Student: One helix of this target carries a tyrosine in a stretch rich in leucine and phenylalanine. What does a binder need around a site like that? The protein is an N-acetylmuramoyl-L-alanine amidase from Enterobacteriaceae, possibly just one domain of it.

Target sequence: MNAHWSSKKSNFFRKNIKLLTKYLFFESQGIPDKVDIVSRLKTYGYSISGVETDDGYKALVRAFQLHFRQKNYDGIMDAETAAILYALLEKYFPGK

Starting nanobody sequence: QVQLQESGGGLVQAGGSLRLSCAASGGTSSLDVMAWFRQAPGKAREFAAGINLDDDSTDYEDSVKGRFTISRDNAKNTMYLQMNSLKPEDTAVYYCAAATIKTDEGGDYIDISKYWGKGTQVTVSS

The predicted pose of the binder on its target:
């Protein structure tokens, strides 16, 4: 990864009120359902082929985590992973 | 190891004011954001106001805009919520929340450490 992308990504997530509020909301209320998550990943630019199986969905979530949450990329959608996805979408794809 | 302690809750008449405080201790120099959430009886916990601890930018839930003001005193590691023009629907337990948001050197992942206070009750009588 080049330094330009890493710096931009770091600045966006550091001290981001929206990331905190989305994380706390999803932790307390539960994450959006799979259909919404897959739709959001497609909007961000991920291929959704194969998501009709549990293994395909897990692989898709893991691919997202490998870019944005390398601490834990187990392929399990949790509140932190969902918060990152939705904050990125709000920043880069604000029209929904 | 960050600990958050709310204070300033109580009973107040509609139209009145309260000021909530959240004192933070333990590792507080690493905090990136702080916020107030509230939970009314029978409802989900919801965001009320938040503050970015780097540049002091703020965000408010629409129902409190213009009535609530979040601020902080960096020297005392304390965040405040000034609540004016209180309404009965503002009755809730108010929770202080804080987070540290870390990335690796390349910015290739995010790790969030979160902290909650125990809450303070605000009751607005009609």
């Amino acid at each position: 990864m080049n330094a330009h992308w890493s710096s931009k990504k770091s600045n966006f997530f550091r001290k981001n009120i929206k990331l905190l509020t989305k994380y706390l909301f999803f932790e307390s209320q539960g994450i959006p359902d799979k259909v919404d998550i897959v739709s959001r990943l497609k909007t961000y630019g991920y291929s959704i082929s194969g998501v009709e199986t549990d293994d395909g969905y897990k692989a898709l979530v893991r691919a997202f985590q490998l870019h944005f949450r390398q601490k834990n990329y187990d392929g399990i959608m949790d509140a932190e992973t969902a918060a990152i996805l939705y904050a990125l979408l709000e920043k880069y794809f604000p029209g929904k | 190891q960050v600990q958050l302690q709310e204070s300033g809750g109580g009973l107040v008449q509609a139209g009145g004011s309260l000021r909530l405080s959240c004192a933070a201790s333990g590792g507080t120099s690493s905090l990136d954001v702080m916020a107030w959430f509230r939970q009314a009886p029978g409802k989900a916990r919801e965001f009320a106001a938040g503050i970015n601890l780097d540049d002091d930018s703020t965000d408010y839930e629409d129902s409190v805009k213009g009535r609530f003001t979040i601020s902080r005193d960096n020297a005392k590691n304390t965040m405040y919520l000034q609540m004016n023009s209180l309404k009965p629907e503002d009755t809730a337990v108010y929770y202080c929340a804080a987070a540290t948001i870390k990335t690796d050197e390349g910015g290739d992942y995010i790790d969030i450490s979160k902290y909650w206070g125990k809450g303070t009750q605000v009751t607005v009588s009609s």

Tutor: We can follow the replacements step by step, comparing each variant with the current lead, the best design so far. All structures and binding outcomes here are predictions from modelled complexes, not measurements. Numbering runs sequentially along each chain rather than following an antibody scheme. The starting nanobody has no reliable placement on the target.

Student: What happens with D32H in the binder's CDR1 loop and I110F in CDR3?

Tutor: The modelled interaction gets weaker. Both replacements add rings, but neither design settles into a trustworthy pose, so contacts cannot explain the decline.

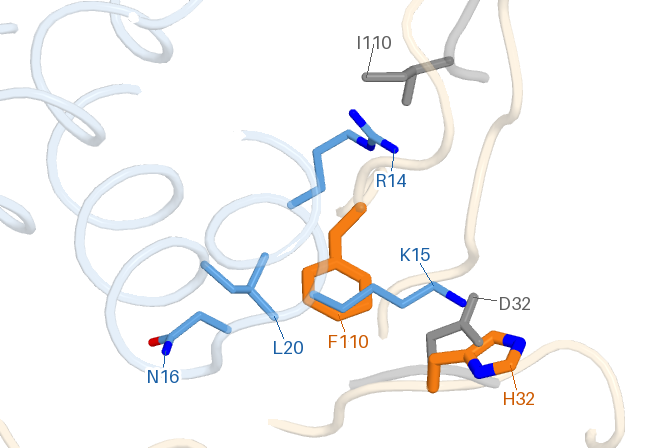
D32H and I110F near target R14, K15, N16 and L20, with the old binder laid onto the new pose, old side chains gray, new ones orange and target residues blue. The close-ups each come from a single predicted structure, whose polar contacts are dashed; the text follows the consensus of the predictions, so the two can differ.

Student: And D32Y with D108S in CDR3?

Tutor: That pair is predicted to be harmless, with no gain. Two negative charges disappear, yet the placement stays uncertain and the starting design remains the lead.

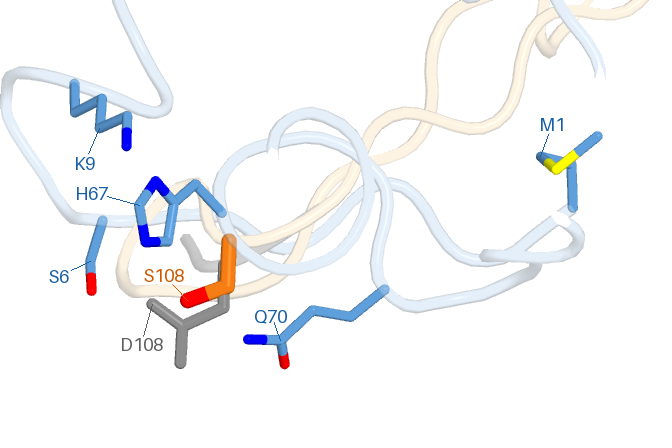
D108S with target S6, K9, H67 and Q70.

Student: What about G50P in CDR2, with I101V and G107F in CDR3?

Tutor: The prediction is essentially unchanged. Replacing glycines generally restricts a backbone, but no dependable pose emerges here.

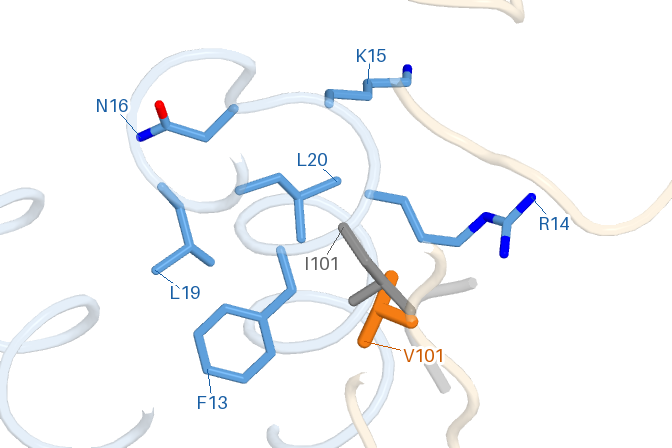
I101V with target F13, R14, L19 and L20.

Student: How do T103N and I112F fare, both in CDR3?

Tutor: Together they are predicted to be harmful. Without a credible complex, I cannot blame either the amide or the bulkier ring.

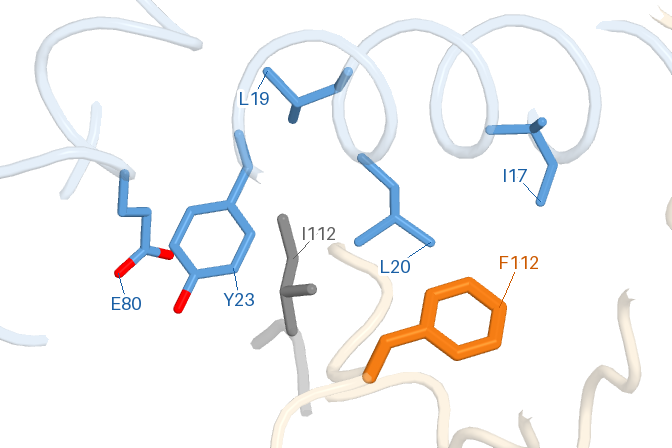
I112F with target L19, L20, Y23 and E80.

Student: Suppose we combine D59I in CDR2 with D108V and I112L.

Tutor: The modelled interaction weakens. Two acids become hydrophobic and an isoleucine changes shape, but the pose is still unresolved, and so is the cause.

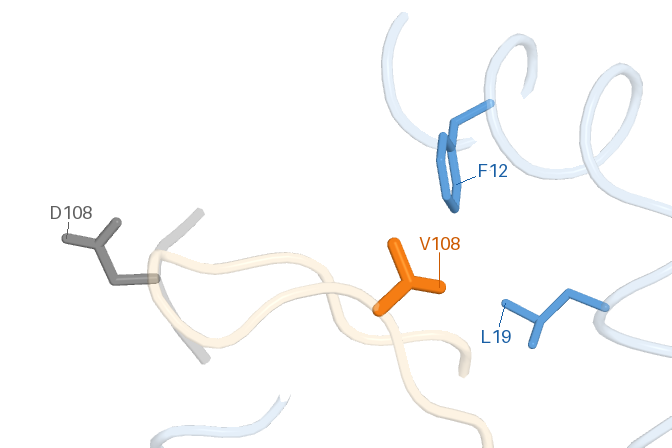
D108V near target F12 and L19, with the old binder laid onto the new pose.

Student: What does D108L do alone?

Tutor: It is predicted to be harmless but no help. Exchanging this acid for leucine is not enough to locate the binder on the target.

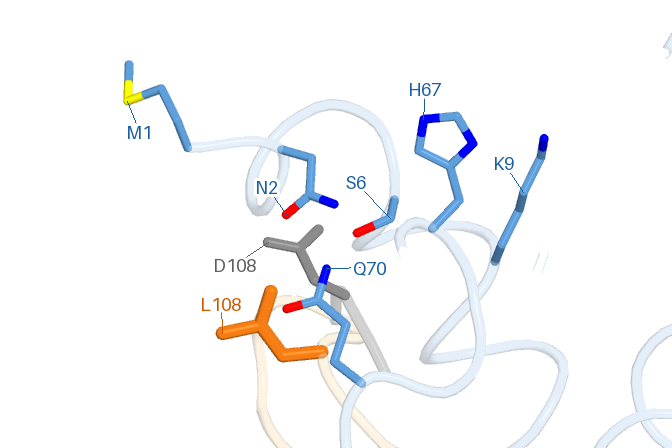
D108L with target S6, K9, H67 and Q70.

Student: And D32L alone, in CDR1?

Tutor: The modelled interaction gets stronger, and this becomes the current lead. A credible pose appears, with the leucine just grazing target L20. An aliphatic side chain plausibly suits that hydrophobic neighbour better than an acid, which is costly to strip of water. So faint a contact explains only part of the gain, though.

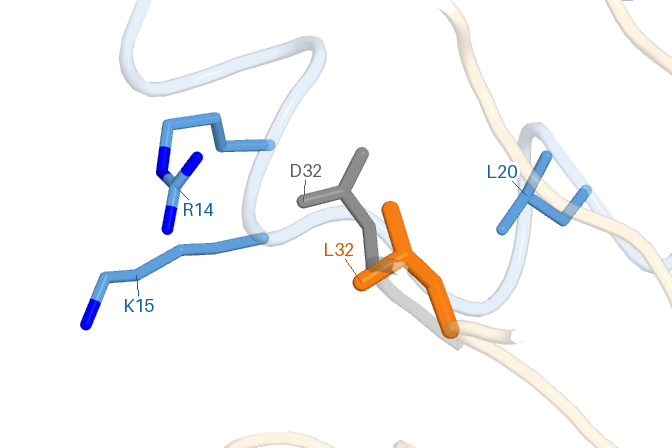
D32L with target R14, K15 and L20.

Student: What about I112L with K114S, toward the end of CDR3?

Tutor: The pair is predicted to be helpful, and both carry forward. Binder I112 lies against target L20 and Y23. Leucine instead meets F13, Y23 and E80, with backbone hydrogen bonds to the last two. Serine at 114 gives up lysine's salt bridge to target E27 and its contact with L24, but hydrogen bonds to E27 and makes a backbone hydrogen bond with Y23.

Elsewhere, binder L32 settles against target R14 and L20, and binder N52 bonds to the R14 backbone, while some hydrophobic contacts with target I17 and L20 go. The loop seems better seated, though neither replacement can claim the credit alone.

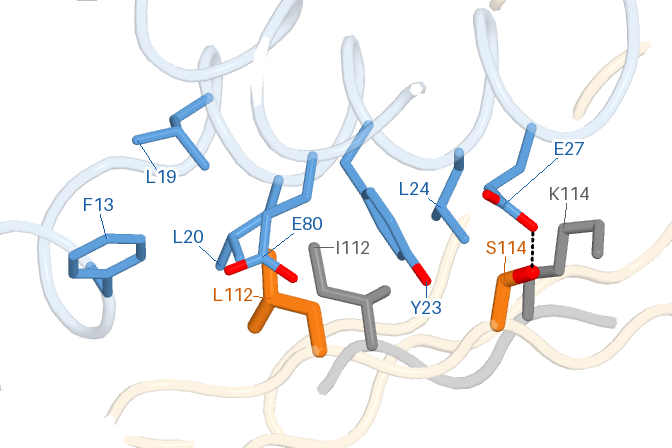
I112L and K114S with target F13, L20, Y23, E27 and E80.

Student: What comes of V33W in CDR1 and A98M at the base of CDR3?

Tutor: The modelled interaction gets far weaker. In the lead, binder V33 rests on target L20 and binder A98 skims L24. With the larger side chains, the reliable pose vanishes. Crowding is a reasonable guess, at either position or both.

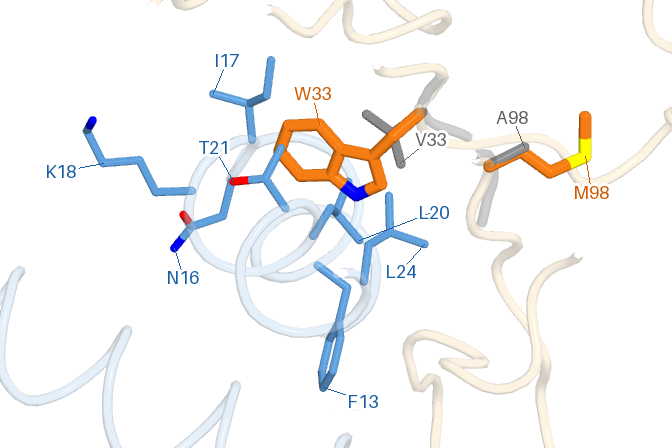
V33W and A98M near target I17, L20, T21 and L24, with the variant laid onto the earlier design's pose.

Student: How about L32E with N52D in CDR2?

Tutor: These are predicted to be harmful. Glutamate keeps only a trace of leucine's contact with target L20 and loses R14. Aspartate loses asparagine's hydrogen bond to the R14 backbone and merely brushes target K15 and I17, and the pose shifts. The nearby positive residues might look inviting, but neither acid forms a salt bridge. This patch seems to prefer uncharged partners.

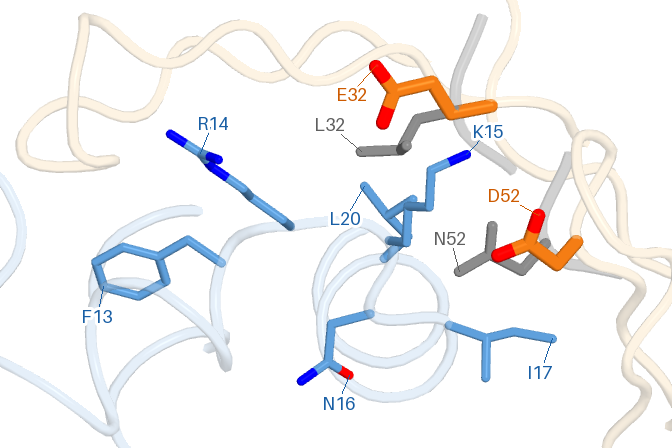
L32E and N52D with target R14, K15, I17 and L20.

Student: And histidines in CDR3, Y109H and S114H?

Tutor: The modelled interaction holds steady, so the lead stays. Like tyrosine, histidine at 109 leans on target K71. At 114 it preserves the contacts with target Y23 and E27, including the E27 hydrogen bond, but drops the backbone bond to Y23. A polar ring apparently covers much the same duties.

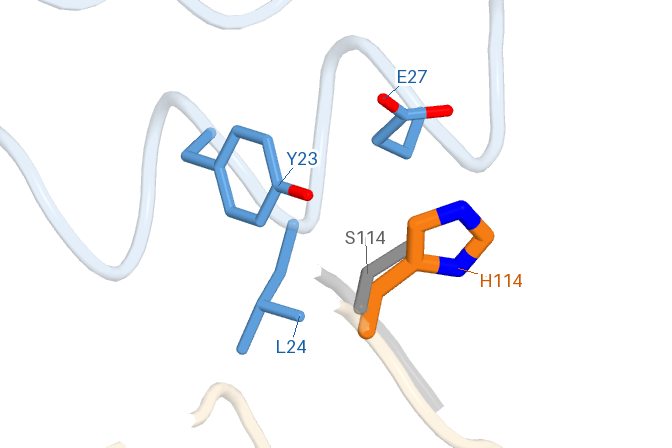
S114H with target Y23, L24 and E27.

Student: What of D54K and D59E in CDR2, together with D108E?

Tutor: They are predicted to be very harmful. Binder D54 lightly touches target R14, whereas lysine finds no stable partner, perhaps because like charges repel. Glutamate at 59 stays against target I17 but loses the salt bridge to K18. At 108, a backbone hydrogen bond to target K9 gives way to contact with Q70. Binder L32 also leaves target L20. The blame cannot be divided, but keeping a charge clearly need not keep its salt bridge.

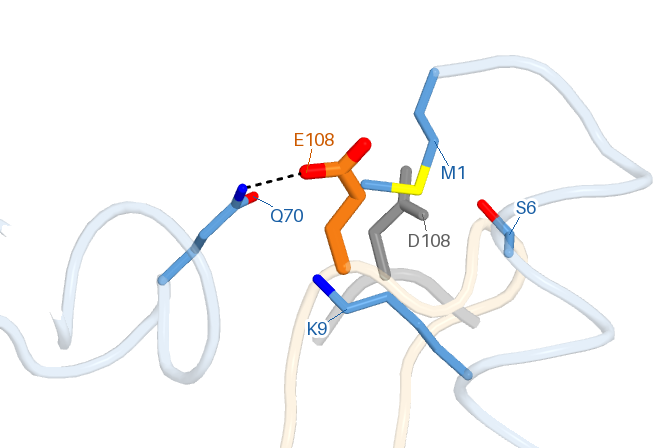
D108E with target S6, K9 and Q70.

Student: What does D108Y do by itself?

Tutor: It strengthens the modelled interaction and joins the lead. The backbone hydrogen bond to target K9 goes, and the tyrosine lies against target S6. Binder D111 also switches its salt bridge from target K71 to R69. The ring's broad face or that rearrangement may be responsible. Leucine at 108 makes no difference earlier, but in a design without a settled pose, so the comparison is loose.

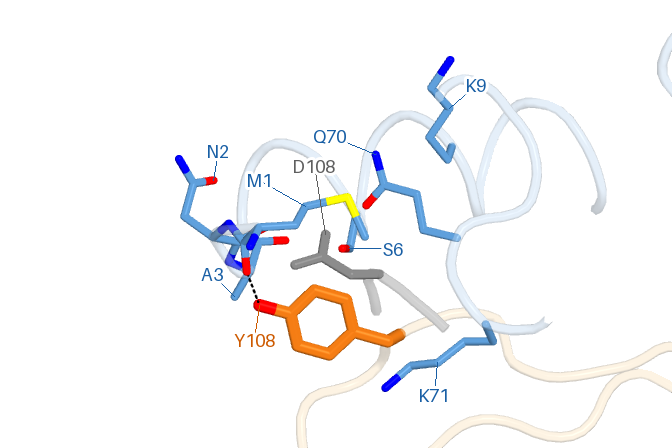
D108Y with target S6, K9, Q70 and K71.

Student: Consider G50A and N52M in CDR2, with A99V in CDR3.

Tutor: The modelled interaction gets stronger, and all three are kept. Alanine presses on target I17, which glycine hardly reaches. Methionine surrenders the hydrogen bond to the target R14 backbone but spreads across R14, K15, I17 and L20. Its flexible chain suits both hydrophobic residues and the carbon stems of arginine and lysine. Valine retains alanine's contacts with target Y23 and L24. Fuller nonpolar packing probably explains the gain, which belongs to the set.

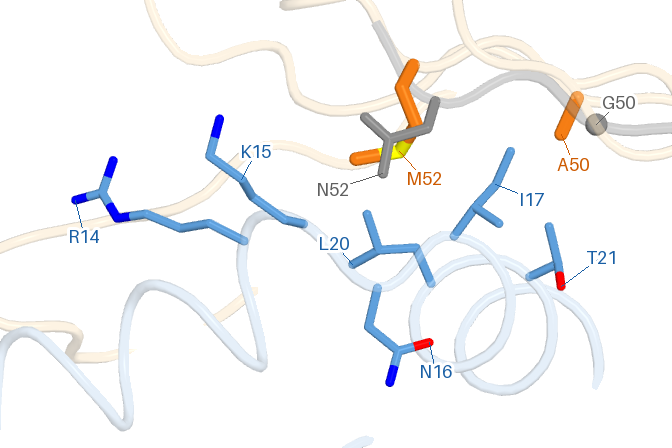
G50A and N52M with target R14, K15, I17 and L20.

Student: What about S57K in CDR2, with D104S and D111S in CDR3?

Tutor: This step is predicted to be harmful. Position 57 only skims target I17 either way. The serines remove the salt bridges from binder D104 to target K71 and from binder D111 to target R69. Binder Y109 also loses its hold on target F13 and E80. Removing D111 does relieve a close approach to the negative E80, but apparently not enough to compensate.

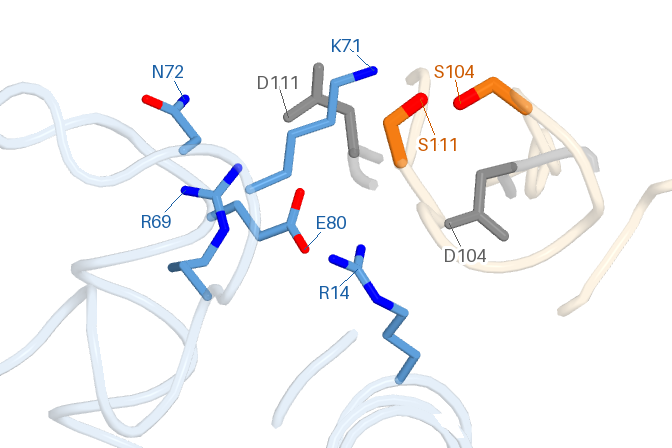
D104S and D111S with target R69, K71 and E80.

Student: And A50G with D59Q, both in CDR2?

Tutor: The modelled interaction is weaker than the lead's. Glycine again hardly reaches target I17. Glutamine touches target I17 and K18, but being neutral it cannot keep the K18 salt bridge. Farther off, backbone hydrogen bonds go between binder L112 and target E80, and between binder S114 and target Y23. The missing methyl, the missing charge or both could matter.

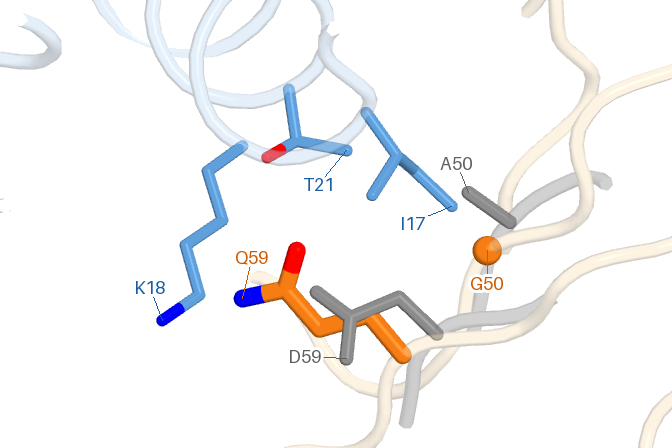
A50G and D59Q with target I17, K18 and T21.

Student: How does L112K fare in CDR3?

Tutor: It is predicted to be harmful. Lysine still lies against target L20 and Y23 and gains a salt bridge to E80, but leucine's backbone hydrogen bonds to Y23 and E80 disappear. So do the binder's Y109 contact with target F13, D111 bridge to R69 and S114 backbone bond to Y23. One new charge pair seems a poor trade for unsettling the loop.

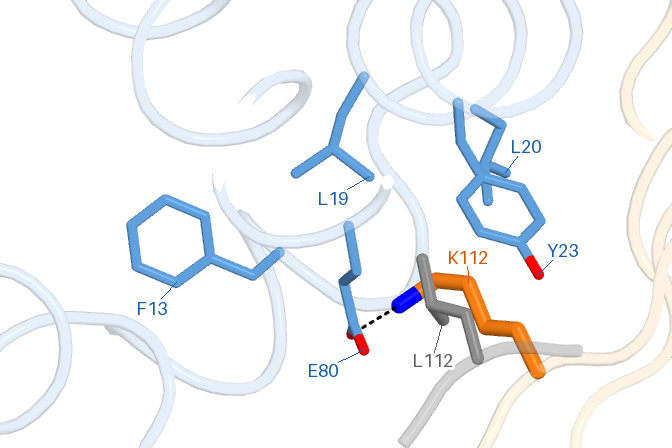
L112K with target L20, Y23 and E80.

Student: And I101L, also in CDR3?

Tutor: It is predicted to be harmless, without improving on the lead, and is not kept. Isoleucine grazes target R14, while leucine rests against F13, and binder R45 picks up target Q29. These added contacts bring no evident advantage.

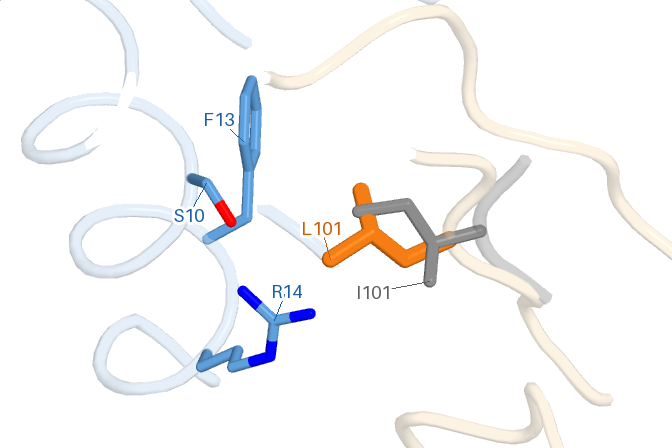
I101L with target S10, F13 and R14.

Student: Which design comes out best overall?

Tutor: The one carrying D32L, G50A, N52M, A99V, D108Y, I112L and K114S. It has a confidently modelled interface, and its predicted interaction is far stronger than the start's.

Final sequence: QVQLQESGGGLVQAGGSLRLSCAASGGTSSLLVMAWFRQAPGKAREFAAAIMLDDDSTDYEDSVKGRFTISRDNAKNTMYLQMNSLKPEDTAVYYCAAVTIKTDEGGYYIDLSSYWGKGTQVTVSS

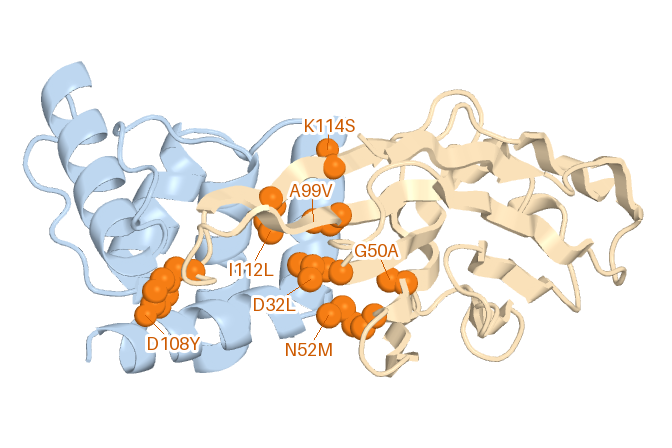
The whole final complex, with the target pale blue, the binder pale orange and side chains that differ from the start as orange spheres.

Student: So what does this target want from a binder?

Tutor: The predictions favor nonpolar cover for the helical face that carries target I17, L20, Y23 and L24. Binder L32, V33, A50, M52, A97, V99 and L112 supply it with small or medium side chains. The binder's framework extends the cover, with F37 on target L24 and F25, F47 on T21, and W116 on L24 and S28.

Around target Y23, they favor leucine at binder 112 and a hydrogen-bonding residue at 114 facing target E27, either serine or histidine. Tyrosine suits binder 108, against target S6, while binder Y109 meets target F13, R69 and E80. At the edges, they favor keeping binder aspartates 59, 104 and 111, paired with target K18, K71 and R69 respectively.

They disfavor bulk at binder 33 and 98 together, acids at 32 and 52 together, lysine at 112, and combinations that break those aspartate salt bridges. Much of this rests on grouped replacements, so the pattern is firmer than any single assignment: a snug hydrophobic centre, preserved backbone hydrogen bonds and well-placed acids at the rim.